# Side-chain swaps in a minibinder against an HPt domain-containing protein

The target is an HPt domain-containing protein from Eutreptiella gymnastica.

Target sequence: MGCGNSTAAEPESKPAPQGGAIPQNRTAQEKMNVPAGQMTVDNAFQQLGLGEKPVINESMAMDQVNDNVELLQDLNNMLFDAIKKDCAEINRSYSESDYFRLWKAAHSLKGAMSNLGIMRYAAVCKAIEECGKSLEAAVAAARAAAGDAPTEDDNLEKKLEDERHKLGVYIELLAQQETEYRQHYAAFEKRVLEAAPKKQ

Starting binder: HESEEKQRKTIYRAFRIIYNLVYMHVAVHDDDGDGDDDFELIEEIEELREEFEDAFENGDSVEDLEELYQELIRIFREFIRRD

A model of the two together, with the target as the first chain:
């Protein structure tokens, strides 16, 4: 649920922040070091440095397939199919708090995307994987301490809720990056096909 | 334009990338209580990987390697498209 519309769309309106590098050499990490519970899609984009990555590193992708256009197409079509199923698994696992299955799906996507030069998507998958592992460990630690009334539980329960909120933001960002990947790949594919034949 | 050895290495890299994705995707969706079909798919994919790596090490042609690669793609796509 939580289609992006249900949020009171943060009016920051820095969609795909551009302008290249931050002018004063401030790292995106230093500038956007926001608490997990206050994370938004826009500051997650900035914190992960996505603006400094291509959506697709096209030369890397072509190197991986040795300029074989048919192989490039096969691999990307396979990834589109995997996204449909793995994102459903990530969303289902999120709603069930099954962080183990969640980070496993993100790990798989991260590896395939990274190897094919799909850099922004892979970076978000990495963030989801790390956040899912953190949540899995935190839940295990809480269960190990379950013999006692959790003293200072406000801190622990709040941290779990904040981290879970951050994970939800990363999942939302992943859906946005899927759209960017599909659009950029379509343009990339068109250029590659047009460059190979010189039809007179 | 590409040498056959470059083409063989290229298909090998592609197979490894897709195999890891396929294996994890199938394993994540494994249904232990009623997952006999998924369990057979996992075993089939593992046998395919071993067959592919043997073929690559034995110097099999690009066409033979591509056939195994296409079989991996077909298996994964059928699994993904299940109702």

Every structure and binding outcome here is computed, and none has been measured.

## I18->A

The I18->A variant should bind the target much more tightly than the starting design, our first reference. On the binder's first helix, I18 lies against target L75 and M78, whereas alanine touches only M78. Binder I17, L21 and I73 gain contacts with target L116, M78 and D74, respectively. The smaller side chain probably lets its neighbours settle closer. This variant becomes the reference.

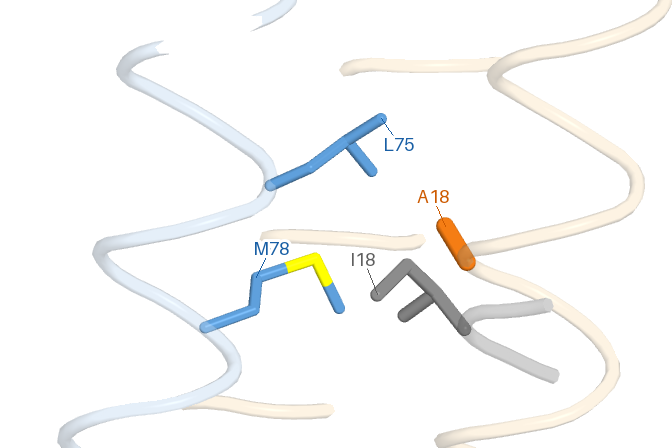
I18->A beside target L75 and M78, with the old side chain gray, the new one orange and target residues blue. The close-ups each come from a single predicted structure, whose polar contacts are dashed; the discussion ignores those that don't recur across predictions.

## F76->V

F76->V is flagged for a large predicted loss of affinity. From the binder's third helix, the phenyl ring spans target M78 and A82. Valine keeps only M78, and binder I73 parts from target D74. A short branched side chain seems a poor substitute for a broad nonpolar face, so F76 stays.

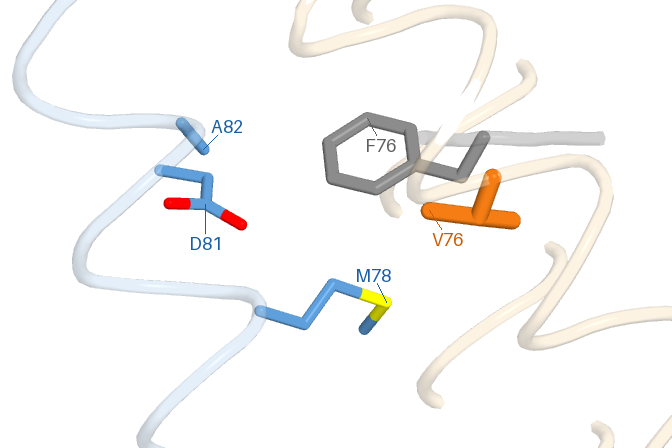
F76->V with target M78, D81 and A82.

## H25->Y, F76->Y and D83->E

Introduced into the reference, H25->Y, F76->Y and D83->E produce a large loss in modelled binding. On the first helix, H25 hydrogen-bonds to target D86 and S108, while tyrosine lies against K85 and D86 without either bond. Binder Y76 trades target A82 for D81 and a hydrogen bond to the M78 backbone. In the binder's tail, E83 turns a glancing contact with target K85 into a salt bridge. Crowding by either tyrosine could be responsible, but the swaps cannot be separated, and none is kept.

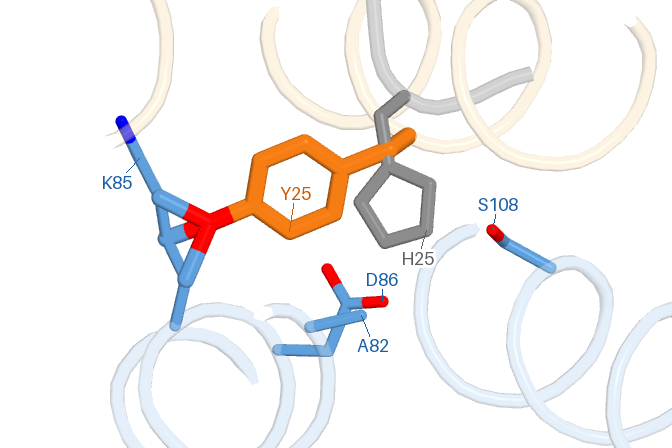
H25->Y with target A82, K85, D86 and S108.

## V22->I

The V22->I variant will presumably bind far more weakly than the reference. V22, on the first helix, only grazes target M78, and isoleucine presses against it. Meanwhile binder Y69 and I73 lose their interactions with target D74, and binder I17 leaves target Q64. The extra carbon may wedge the surfaces apart. Valine stays.

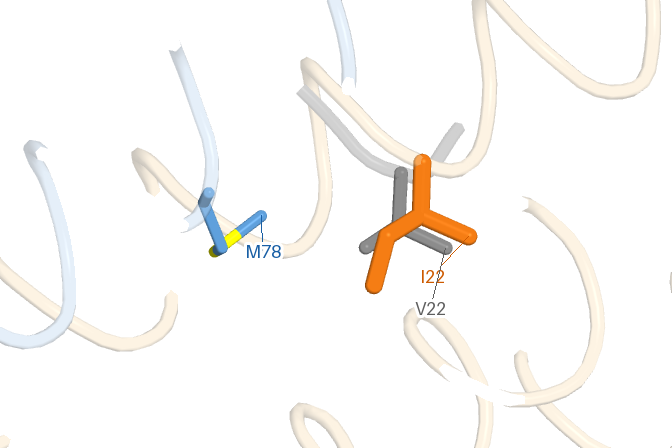
V22->I beside target M78.

## F76->I

Given F76->I, predicted binding drops sharply. Like valine, isoleucine reaches target M78 but not A82. Binder I17 also loses target Q64 and L116, and binder T10 loses its hydrogen bond to target N66. Hydrophobicity alone appears insufficient at position 76, where the ring's shape may help seat the whole binder. The reference is unchanged.

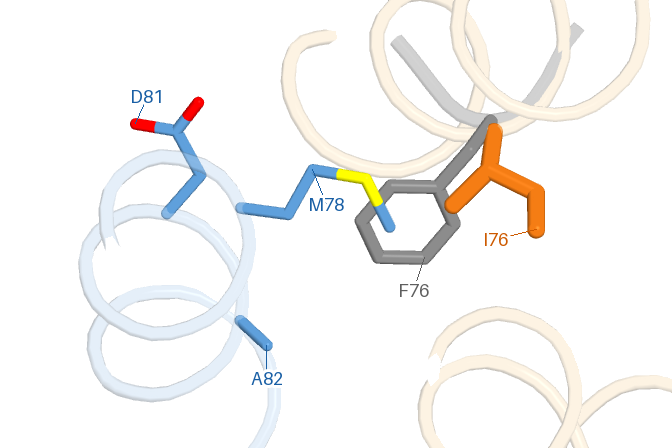
F76->I with target M78, D81 and A82.

## I80->L

The I80->L variant should bind less tightly than the reference. Near the end of the third helix, I80 rests on target K85, and leucine adds D81. However, binder H29 loses target K85 and binder I17 loses target L116. Moving the side chain's branch point may disturb the fit, and isoleucine is retained.

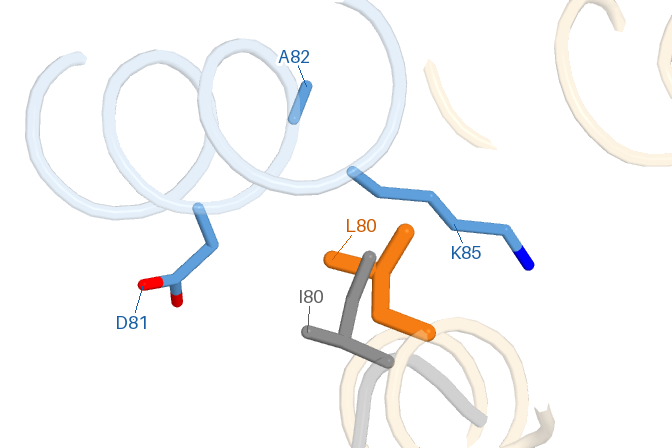
I80->L with target D81, A82 and K85.

## T10->K

T10->K carries a flag for a large predicted affinity loss. Early in the first helix, T10 nestles against target V65 and N66 and hydrogen-bonds to N66. With lysine, the complex cannot be modelled reliably, so its new contacts are unknown. A long, charged side chain may not fit here, and the swap is dropped.

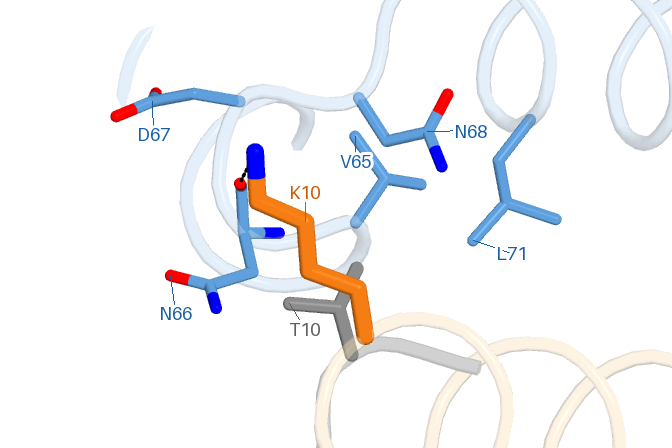
T10->K with target V65, N66, D67, N68 and L71.

## T10->R, L21->V and M24->Y

Together, T10->R, L21->V and M24->Y produce a large loss in computed binding. In the reference, these first-helix residues meet target V65 and N66 (T10), M78 and L79 (L21), and S108 (M24). The variant again has no dependable placement on the target. The lysine result makes arginine a suspect, though either other swap could contribute. All three are discarded.

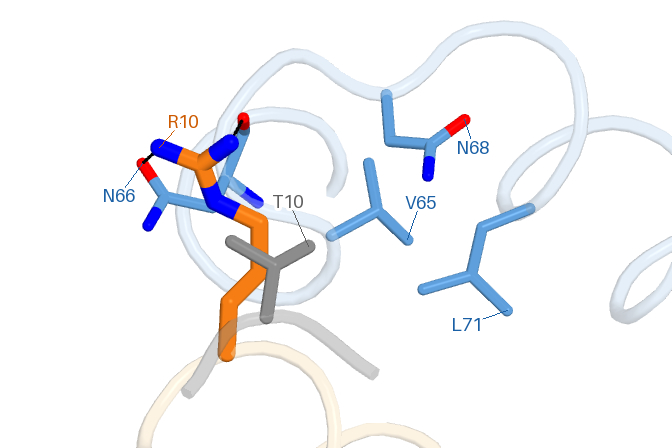
T10->R with target V65, N66, N68 and L71.

## T10->L

The T10->L variant is expected to show much weaker binding than the reference. Leucine touches target N66 and L71, giving up V65 and the hydrogen bond to N66. Since an uncharged replacement also fares badly, size is a plausible common cause: leucine, lysine and arginine are all larger than threonine. T10 stays.

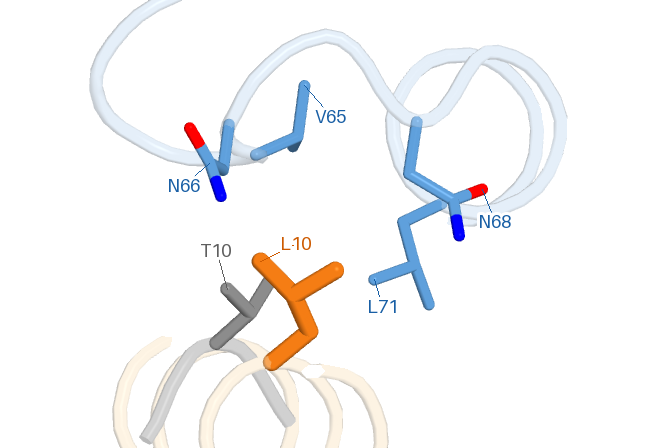
T10->L with target V65, N66, N68 and L71.

## Y69->V

With Y69->V, modelled binding falls. On the third helix, Y69 covers target L71 and D74 and hydrogen-bonds to D74. Valine merely brushes L71. Tyrosine probably suits this mixed patch because it offers both a ring for the leucine and a hydroxyl for the carboxylate. It is retained.

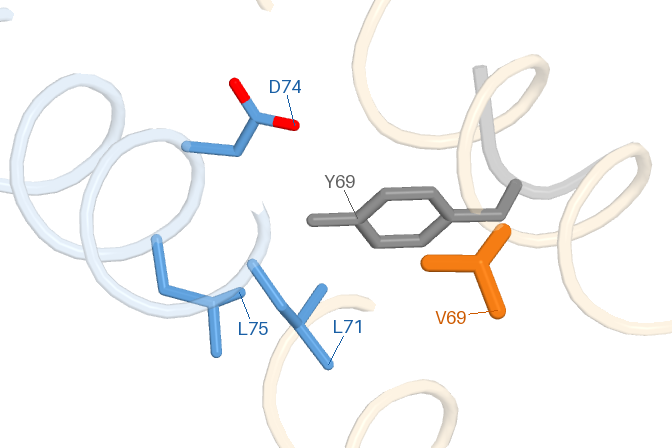
Y69->V with target L71, D74 and L75.

## H25->N

The H25->N variant should bind more tightly than the reference. Histidine sits against target A82 and D86 and hydrogen-bonds to D86 and S108, while asparagine keeps just the bond to D86. The contacts do not explain the gain, although a smaller residue may be easier to accommodate. This variant becomes the reference.

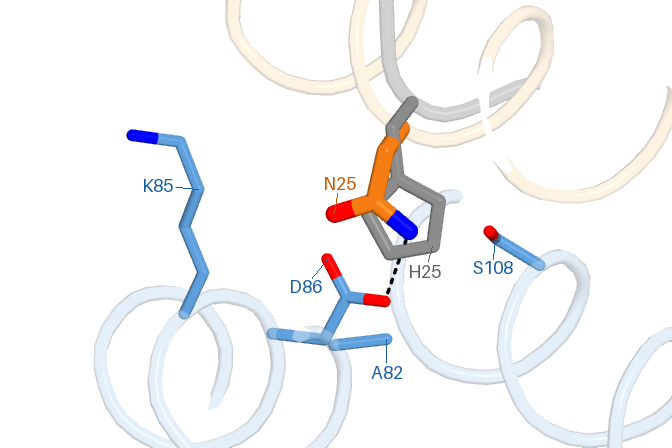
H25->N with target A82, K85, D86 and S108.

## Q70->K

Q70->K is flagged as probably neutral for predicted affinity. Q70, on the third helix, skims target D74, and lysine forms a salt bridge with target E70. Ion pairs often yield little because both charges must give up some water, which may be the case here. The reference stands.

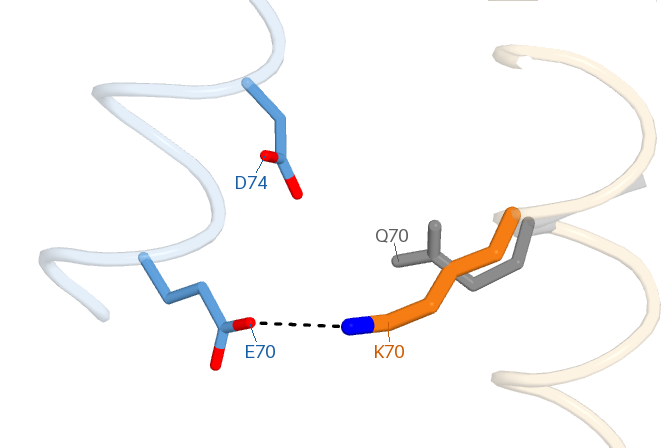
Q70->K with target E70 and D74.

## L21->I, N25->V and Q70->K

Introduced into the reference, L21->I, N25->V and Q70->K produce a gain in predicted binding. Binder I21 meets the same nonpolar target residues as leucine: M78, L79 and A112. Binder V25 exchanges the hydrogen bond to target D86 for contact with A82 and K85, while binder K70 has no lasting partner. Elsewhere, binder D31 gains a salt bridge to target R101, and binder F76 loses target A82, so that contact appears dispensable.

Because Q70->K alone was about neutral, better packing at 21 or 25 is the likelier cause, though neither swap is isolated. All three carry forward into the new reference.

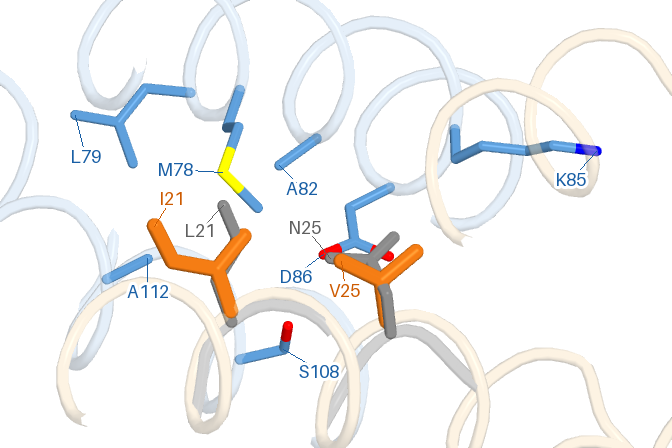
L21->I and N25->V with target M78, L79, A82, K85, D86, S108 and A112.

## M24->E

The M24->E variant will presumably bind on par with the reference. Methionine and glutamate both rest against target S108, suggesting that this first-helix position tolerates a charge on a flexible side chain. The reference keeps M24.

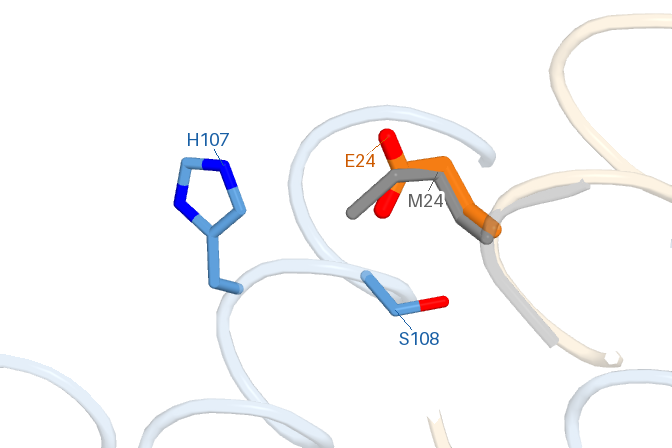
M24->E with target H107 and S108.

## A14->V, V22->A and D83->S

Given A14->V, V22->A and D83->S, computed binding stays about level. On the first helix, V14 extends alanine's contact with target L71 to V65 and L75, and A22 grazes target M78 as valine does. Binder S83 gives up the salt bridge to target K85. Binder T10 loses its hydrogen bond to target N66, while binder R13 gains one to the backbone of target Q64. Gains and losses may cancel, and the swaps are not adopted.

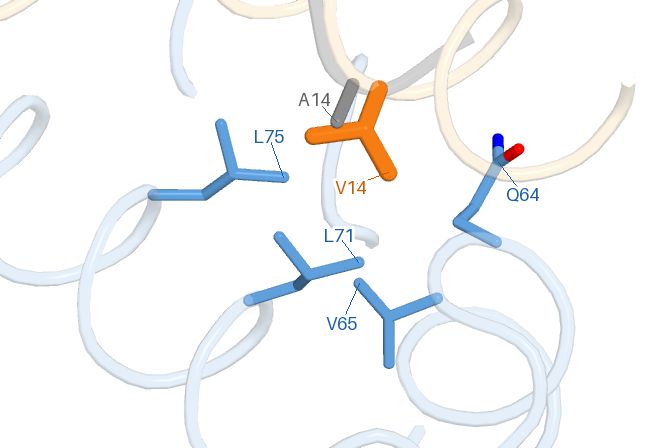
A14->V with target Q64, V65, L71 and L75.

## D83->S

The D83->S variant should bind about as well as the reference. At the binder's C-terminus, serine replaces the salt bridge to target K85 with a hydrogen bond and close contact. A negative charge seems optional here, and the reference is unchanged.

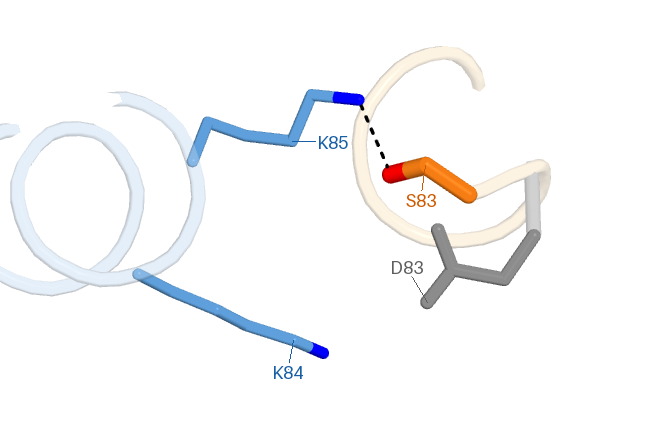
D83->S with target K84 and K85.

## K6->I, V26->I and D32->G

The flag on K6->I, V26->I and D32->G is for little predicted change in affinity. On the first helix, either residue at 6 only brushes target N66, and neither at 26 holds a target contact. In the following loop, glycine removes D32's salt bridge to target R101 along with its unfavourable approach to target E89. Binder D31 also loses its bridge to R101, while binder H29 gains a hydrogen bond to the backbone of target K85. These effects may offset one another, and the swaps are not kept.

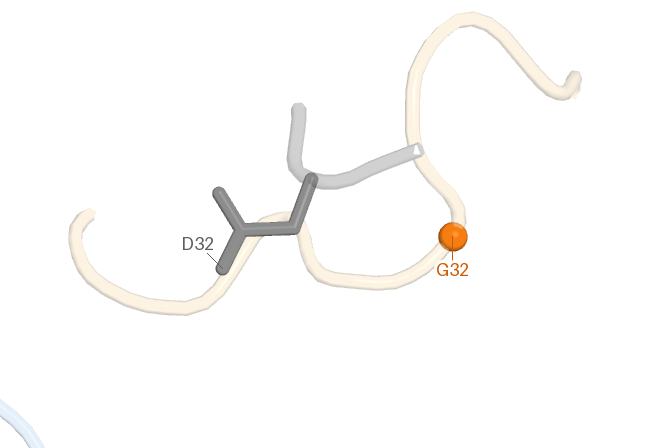
D32->G, with the old binder laid onto the new pose and no target residue close enough to draw.

## The resulting design

The best design overall comes from the L21->I, N25->V and Q70->K variant. Relative to the start, it carries I18->A, L21->I, H25->V and Q70->K. Its interface is modelled with confidence, and it is predicted to bind far more strongly.

Final binder: HESEEKQRKTIYRAFRIAYNIVYMVVAVHDDDGDGDDDFELIEEIEELREEFEDAFENGDSVEDLEELYKELIRIFREFIRRD

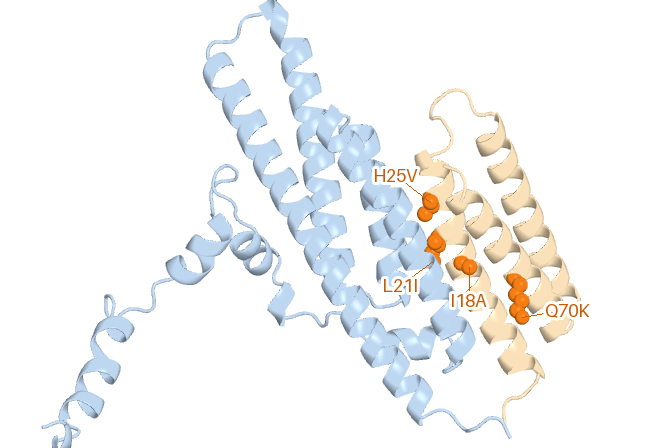
The whole final complex, with the target pale blue, the binder pale orange and side chains that differ from the start as orange spheres.

## What this target wants from a binder

The predictions favor a close nonpolar fit around target L71, L75, M78, L79 and A82, supplied by the binder's first and third helices. Near M78, they favor alanine at binder position 18, nothing larger than valine at 22, and phenylalanine at 76 over valine or isoleucine. Isoleucine at 21 and a compact residue at 25 complete this patch, with valine at 25 supported only in combination with other swaps.

On the flanks, the models prefer threonine at binder 10 beside target N66, tyrosine at 69 across target L71 and D74, and isoleucine at 80 against target K85. Binder positions 24, 70 and 83 look more tolerant, and the salt bridges to target E70, K85 and R101 show no clear predicted benefit. The changes to avoid are added bulk at binder 10, 18 or 22 and removal of the ring at 69 or 76.